Mutating a nanobody against a ParE-like toxin

The target was a bacterial type II toxin-antitoxin system ParE-like toxin domain-containing protein.

Target sequence: MKMLFKPPFRKFVKKQSRSFQLAIEDEVEKILNNTDIGETKKGDLSEFKVHKCNFKGQQFLIAYHLEKHCIILYMIGSHENFYLKLKRHLKEAE

Starting nanobody, numbered sequentially along the chain: QVQLVESGGALVQPGGSLRLSCAASGRTIIDYFMRWYRQAPGKEREWVAYIRSSDSPALYEDSVKGRFTISRDDARNTVYLQMNSLKPEDTAVYYCAARLSPIFSNEEYWGQGTQVTVSS

Predicted starting complex, target first:
């Protein structure tokens, strides 16, 4: 199973502290090892799963999509307005 | 360039234990995320265990959790997989892998594998 990271995901991670970057690496590993860990979404986001994770008491979300032999990591961010931002990214990619 | 060599695979009875070793050379493994995979005959290679650093929590595939323990000794440039309560379903070639962050790099190295057979 290959992993692909969209540029906004990479840019977000690059801006974080080293300790948070490492926590994100562990959460990405959890997704790779169990692609069903994320909650399946409905409606416009039905092709996405969202993994909820915590770092130092703060919740962060990772949105990813499964293709034939690939996991595509689309977005990572705080819970606030996460789904609205995800919908915007999808419309702009269209 | 990192070279990985697995060892310790053997034939064992169900309920037995084995310790696999993965010796690294060429570079220290301190900056590398270390994983064990296994491949049973006719099946796809599957992830078994992950350890990012000697002081981070390890992650395990559900079927081995509580039975297998991954560890690393950065001073000896070696990764271990302690396998307890072995079952016939654990029969596979076990591979060690070293990689940098998959978010920023595609750099990954694999060993040639060591055979574990659990059978009466």
């Amino acid at each position: 199973m290959k992993m692909l990271f969209k540029p906004p995901f990479r840019k977000f991670v690059k801006k974080q502290s080293r300790s948070f970057q490492l926590a994100i690496e562990d959460e990405v590993e959890k997704i790779l090892n169990n692609t069903d860990i994320g909650e399946t979404k409905k409606g416009d986001l039905s092709e996405f799963k969202v993994h909820k994770c915590n770092f130092k008491g703060q919740q962060f979300l990772i949105a990813y999509h499964l293709e034939k032999h690939c996991i595509i990591l689309y977005m990572i961010g705080s819970h606030e307005n996460f789904y609205l931002k995800l919908k915007r990214h999808l419309k702009e990619a269209e | 360039q990192v070279q990985l060599v697995e060892s310790g695979g053997a034939l064992v009875q169900p309920g037995g234990s084995l310790r696999l070793s993965c010796a690294a050379s060429g570079r220290t493994i301190i900056d590398y995320f270390m994983r064990w995979y296994r491949q049973a005959p006719g099946k796809e290679r599957e992830w078994v265990a992950y350890i990012r650093s000697s002081d981070s929590p390890a992650l395990y595939e559900d079927s081995v959790k509580g039975r297998f323990t991954i560890s690393r000794d950065d001073a000896r440039n070696t990764v271990y997989l302690q396998m307890n309560s072995l079952k016939p379903e654990d029969t596979a070639v076990y591979y060690c892998a070293a990689r940098l962050s998959p978010i920023f790099s595609n750099e990954e190295y694999w060993g040639q594998g060591t055979q574990v057979t659990v059978s009466s």

Every structure and binding effect described here was computed, and none was measured.

The first candidate carried R52N and L59W in the binder's CDR2, and it would seem that they lowered predicted affinity. R52 had rested against target L22 and formed a salt bridge with target D26, whereas asparagine offered only a hydrogen bond to D26. W59 kept target K30 but traded E29 for D26, and binder Y50 lost its hydrogen bond to D26. Either mutation could have been responsible, and neither was kept.

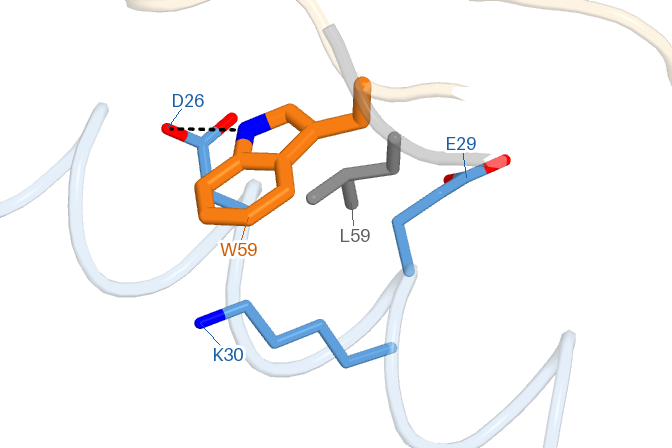
L59W beside target D26, E29 and K30, with the old side chain gray, the new one orange and target residues blue. Throughout, dashed lines are the polar contacts of just the one model drawn; the text counts only contacts that most of the models share.

R52S alone was a probable large impairment of modelled binding. Serine hydrogen-bonded to target D26, as did binder S54 and S56, but the salt bridge and the contact with target L22 disappeared. Neutral hydrogen bonds apparently could not replace arginine's charge and reach, and the starting design stood.

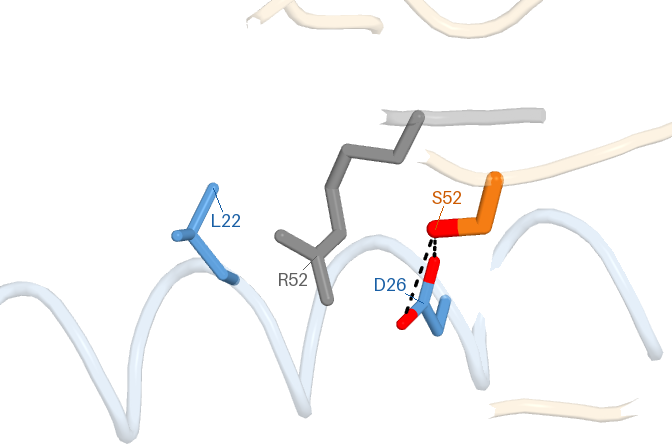
R52S with target L22 and D26.

Compared with the best design so far, the binder carrying I103M and F104D in CDR3 showed about the same predicted affinity. Methionine preserved most of isoleucine's contacts, including target F5, F9, V13 and E25. Aspartate gave up phenylalanine's hold on target R10, V13 and K14. The contacts did not explain why that loss was tolerated, and the pair was not adopted.

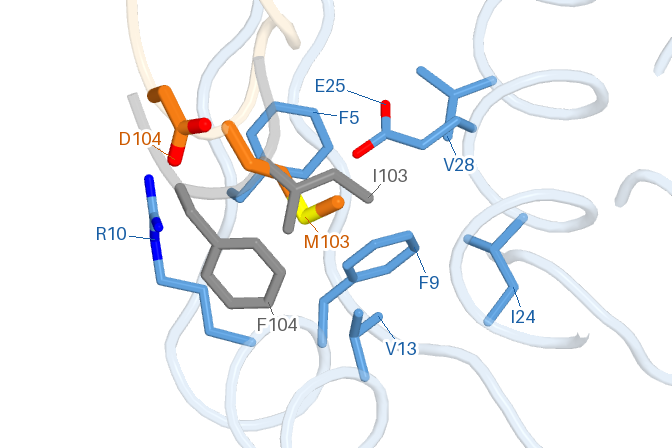
I103M and F104D among target F5, F9, R10, V13 and E25.

It would seem that P57H, in CDR2, raised predicted affinity. Proline had made no lasting contact, while histidine, whose ring can donate a hydrogen bond, formed one with target D26. Binder F33 also gained contact with target L22, binder Y50 settled against target D26, and binder S53 hydrogen-bonded to target R18. A further partner for the acidic D26 plausibly helped, and P57H was carried forward.

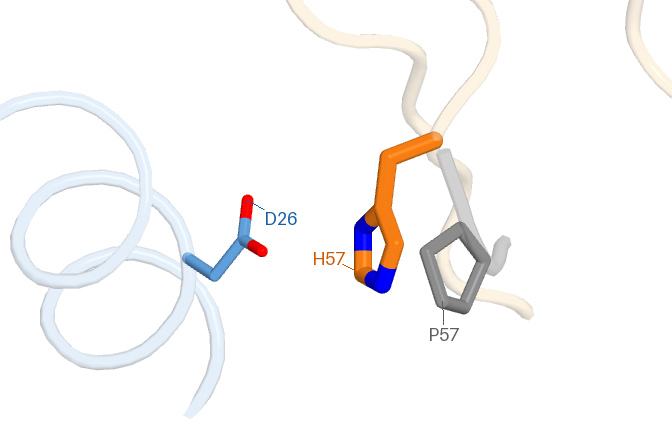
P57H with target D26.

P102D with F104L, both in CDR3, was a probable large setback for computed binding. Binder P102 had touched target F5, but aspartate found no steady partner, perhaps because a charge suited that nonpolar patch poorly. L104 retained target R10, V13 and K14 and added F9. Binder S53, H57 and S101 all lost their hydrogen bonds to the target, and the pair was dropped.

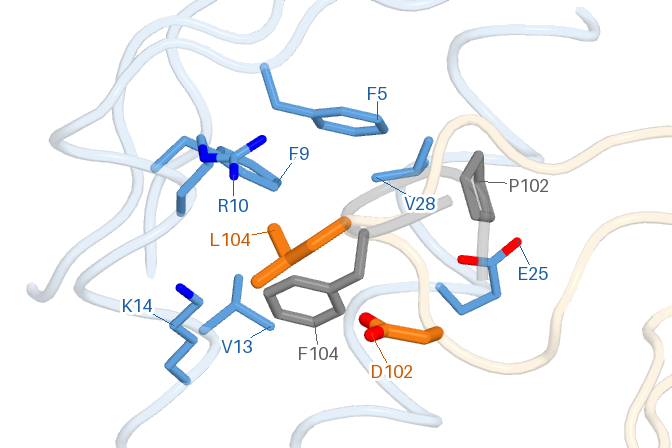
P102D and F104L among target F5, F9, R10, V13 and K14.

Relative to the best design so far, the binder with P102L alone lost predicted affinity. Leucine left target F5 for M3, V28, E29 and L32, and its backbone hydrogen-bonded to target E25. These broader contacts looked favorable and did not account for the loss. Proline stayed in place.

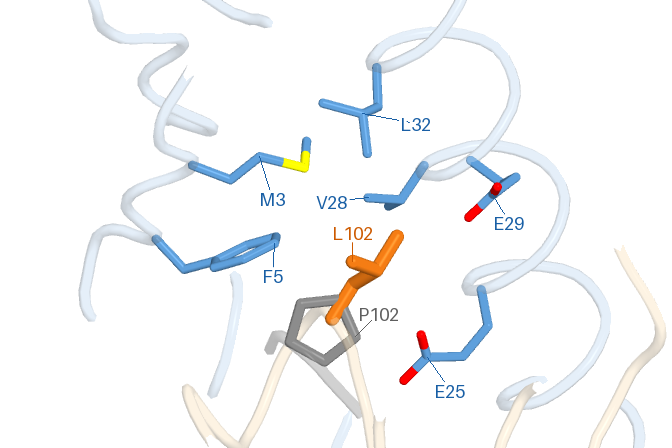
P102L with target M3, F5, E25, V28, E29 and L32.

T28S and F33R, in CDR1, appeared to leave predicted affinity far lower. Binder position 28 made no steady contact in either form. F33 had lain against target L22 and E25; arginine gained a salt bridge with E25 but lost L22 and came close to target R18. Repulsion between the arginines may have outweighed the new bridge, though F33R was not tested alone. Both mutations were discarded.

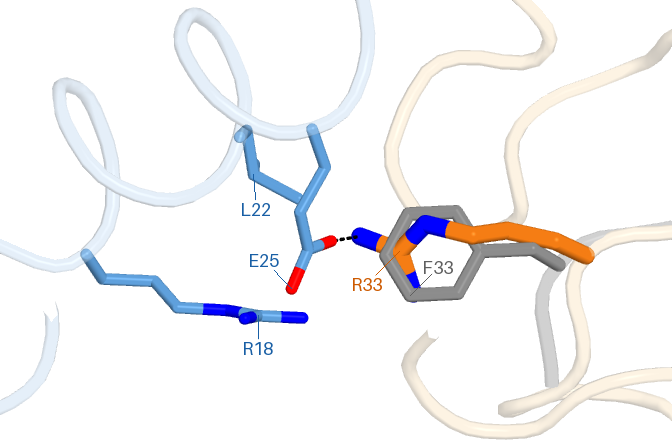
F33R with target R18, L22 and E25.

P102L combined with F104L was a probable severe impairment of modelled binding. Binder L102 again exchanged target F5 for V28, E29 and a backbone bond to E25. L104 held target V13 and K14 but lost phenylalanine's contact with R10. Since P102L alone had cost less, removing the aromatic ring likely added to the damage, and the pair was set aside.

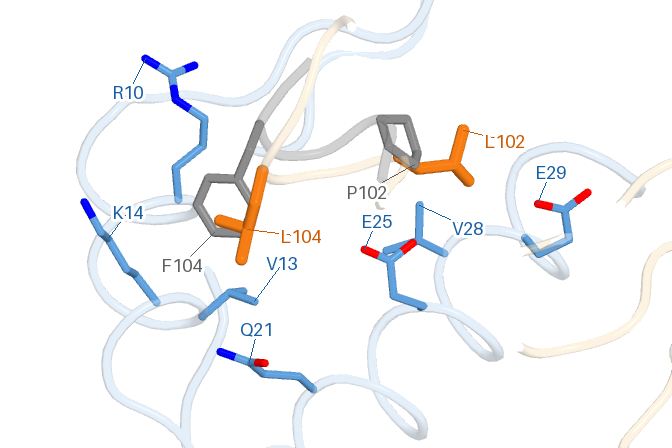
P102L and F104L among target R10, V13, K14, E25, V28 and E29.

Against the best design so far, the binder carrying only F104L showed a large loss of predicted affinity. It could not be placed reliably on the target, so its contacts were unknown. Phenylalanine's broad ring may have covered target V13 and the hydrocarbon stems of R10 and K14 better than leucine could, although that left the earlier tolerance of aspartate unexplained. F104 was retained.

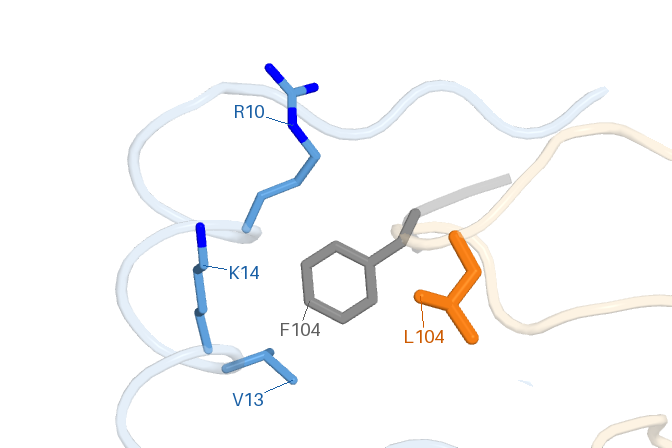
F104L laid onto the earlier design's pose, with target R10, V13 and K14.

It would seem that I103M by itself left computed affinity much lower. Isoleucine had nestled among target F5, F9, R10, V13 and E25, while methionine kept only F5 and V13, and binder F104 lost target R10. The branched side chain perhaps fitted more snugly, and it stayed. Methionine had been tolerated alongside F104D before P57H was added, so its effect apparently depended on context.

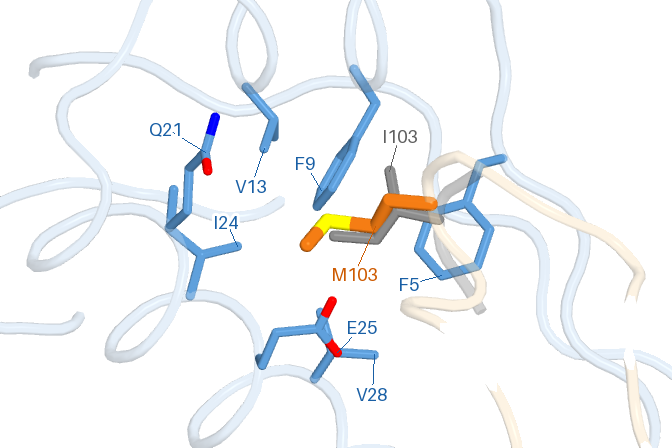
I103M among target F5, F9, V13 and E25.

F33D in CDR1 with L59T in CDR2 was a probable large impairment of predicted binding. Binder F33 had covered target L22 and E25, and binder L59 had lain across target D26, E29 and K30. The candidate gave no trustworthy complex and was dropped. An acid near target E25 and less hydrophobic surface at binder position 59 were both possible causes.

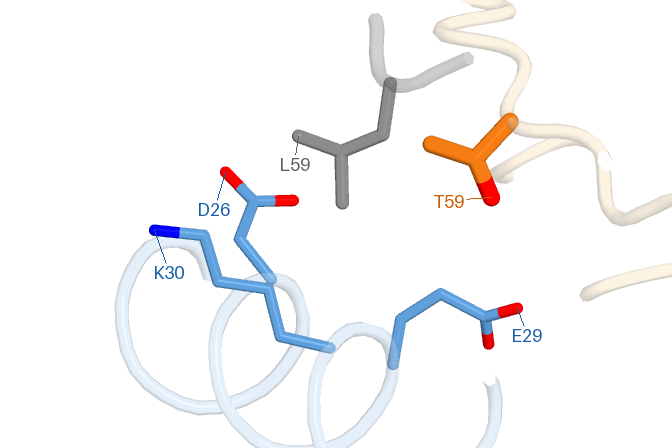
L59T with target D26, E29 and K30.

Compared with the best design so far, the binder with Y50R and L59H in CDR2 showed a steep fall in predicted affinity. Y50 had hydrogen-bonded to target D26 and, like L59, leaned on target D26 and E29. The new binding arrangement was too uncertain to interpret, but offering a positive charge to this acidic patch evidently did not guarantee a gain. Neither mutation was kept.

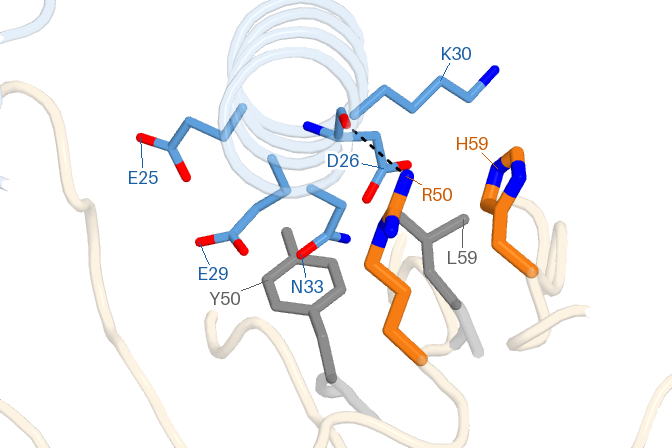
Y50R and L59H with target E25, D26, E29, K30 and N33.

P102R and I103Q, in CDR3, seemed to leave modelled affinity far lower. Arginine lost proline's contact with target F5 and found no replacement. Glutamine only grazed target E25, abandoning isoleucine's contacts with F5, F9, R10 and V13. Polar side chains were probably a poor match for this largely hydrophobic patch, and the pair was rejected.

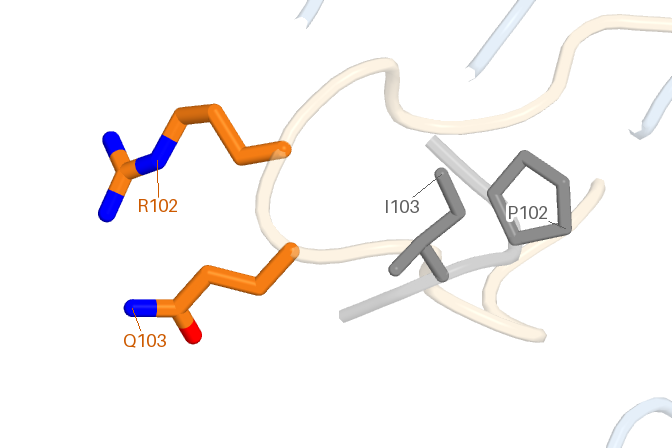
P102R and I103Q, with the old binder laid onto the new pose and no target residue near enough to draw.

S101D, also in CDR3, was a probable large loss for computed binding. Serine had hydrogen-bonded to target E25, whereas aspartate put a negative charge beside that same carboxylate. Turning an attraction into a repulsion was the likely cause, and serine remained.

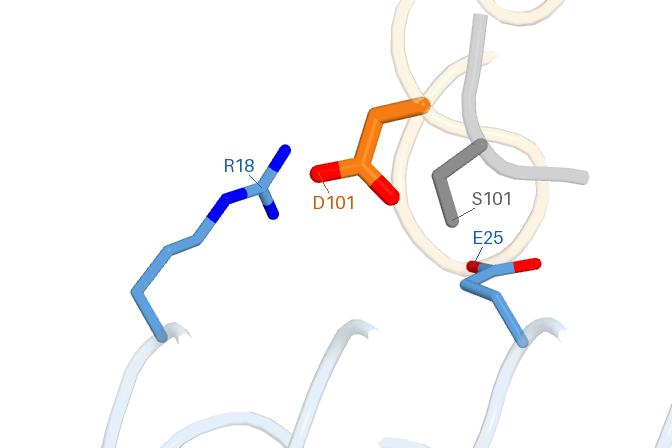
S101D with target R18 and E25.

Relative to the best design so far, the binder carrying F33Q in CDR1 and P102L in CDR3 gained predicted affinity. Glutamine replaced phenylalanine's contacts with target L22 and E25 with a hydrogen bond to E25, without bringing a charge near target R18. Leucine moved from target F5 to M3, V28, E29 and L32 and bonded to E25 through its backbone. P102L had been unfavorable alone, so the gain apparently needed Q33. Both were carried forward.

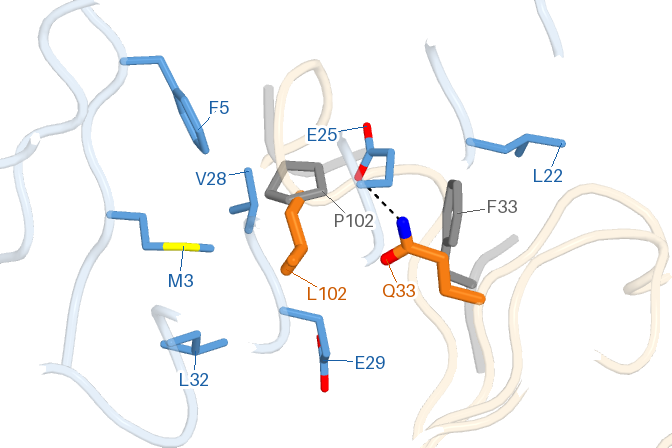
F33Q and P102L among target M3, F5, L22, E25, V28, E29 and L32.

It would seem that the reversal L102P lowered predicted affinity. Proline touched target M3 and F5 but lost V28, E29 and L32, and, having no backbone NH, it could not donate a hydrogen bond to target E25. Binder I103 also slipped off target E25 and V28. Leucine was therefore kept, being preferred when the binder had Q33 although it had not been with F33.

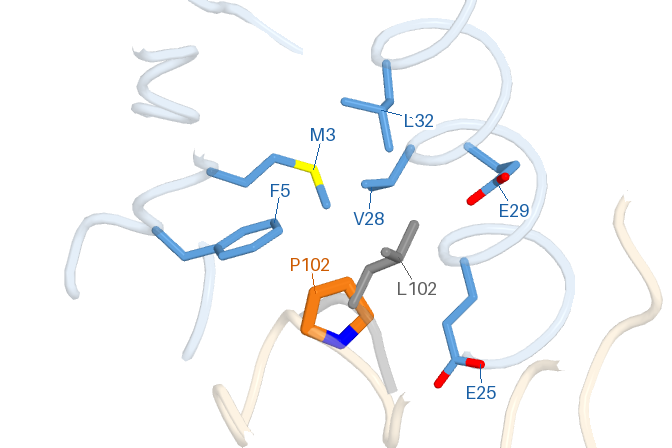
L102P with target M3, F5, E25, V28, E29 and L32.

D55G in CDR2 with N106D in CDR3 was a probable improvement in modelled binding. Neither position touched the target consistently, before or after. Binder H57 settled against target D26, while framework residue W47 of the binder lost a hydrogen bond to target E29. These shifts did not clearly explain the gain, and neither mutation could be credited separately. Both were carried forward.

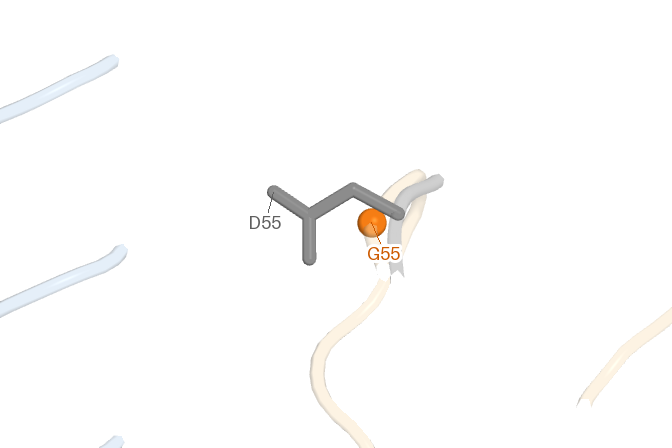
D55G, with no target residue near enough to draw.

In comparison to the best design so far, the binder with I30S in CDR1 and H57P in CDR2 lost predicted affinity. Binder position 30 had no stable contact either way. Proline still touched target D26 but could not supply histidine's hydrogen bond. That agreed with the earlier benefit of P57H, although I30S may have contributed, and neither was kept.

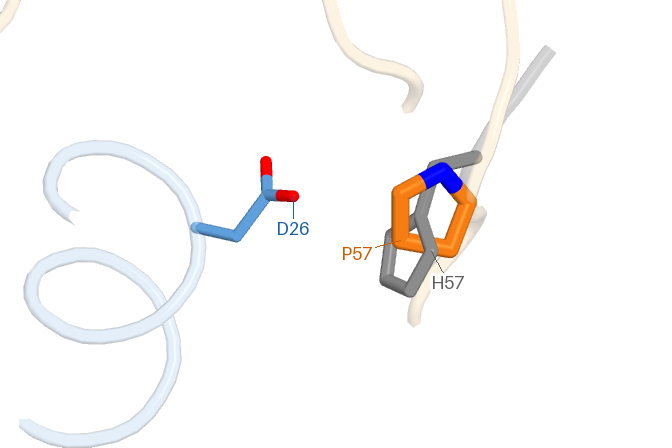
H57P with target D26.

The best design overall carried F33Q, D55G, P57H, P102L and N106D. It was predicted to bind far better than the starting nanobody, with a confidently modelled interface.

Final sequence: QVQLVESGGALVQPGGSLRLSCAASGRTIIDYQMRWYRQAPGKEREWVAYIRSSGSHALYEDSVKGRFTISRDDARNTVYLQMNSLKPEDTAVYYCAARLSLIFSDEEYWGQGTQVTVSS

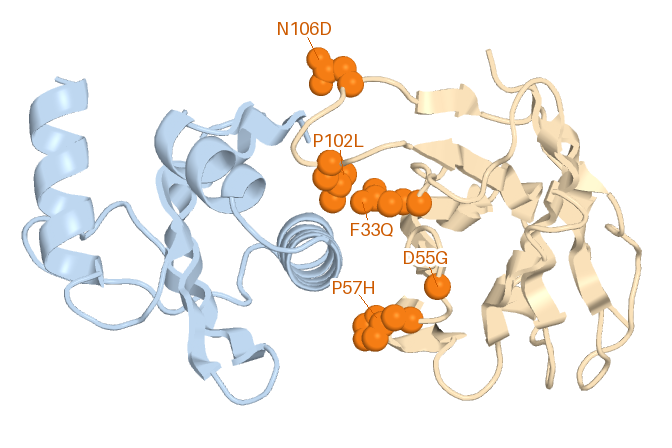
The whole final complex, with the target pale blue, the binder pale orange and side chains that differ from the start as orange spheres.

Taken together, the predictions favored a binder that surrounded the target's helical acids E25, D26 and E29 with suitable partners. Target E25 took neutral hydrogen bonds from binder Q33, S101 and the L102 backbone. Target D26 took a salt bridge from binder R52 and hydrogen bonds from Y50 and H57. Binder L59 covered target E29 and K30. Binder R35 paired with target E29 and binder W47 rested on target N33, though neither was varied.

The predictions also favored hydrophobic side chains in CDR3: leucine at 102 against target V28, provided binder Q33 was present, isoleucine at 103 among target F5, F9 and V13, and phenylalanine at 104 over target R10, V13 and K14. They disfavored shortening binder R52, placing an acid at 101, or putting leucine at 104. Candidates with a charge at binder position 33 or 102 also fared poorly, though always with a second mutation. Because a side chain's predicted value could reverse with the rest of the binder, mutations were best judged both alone and in combination.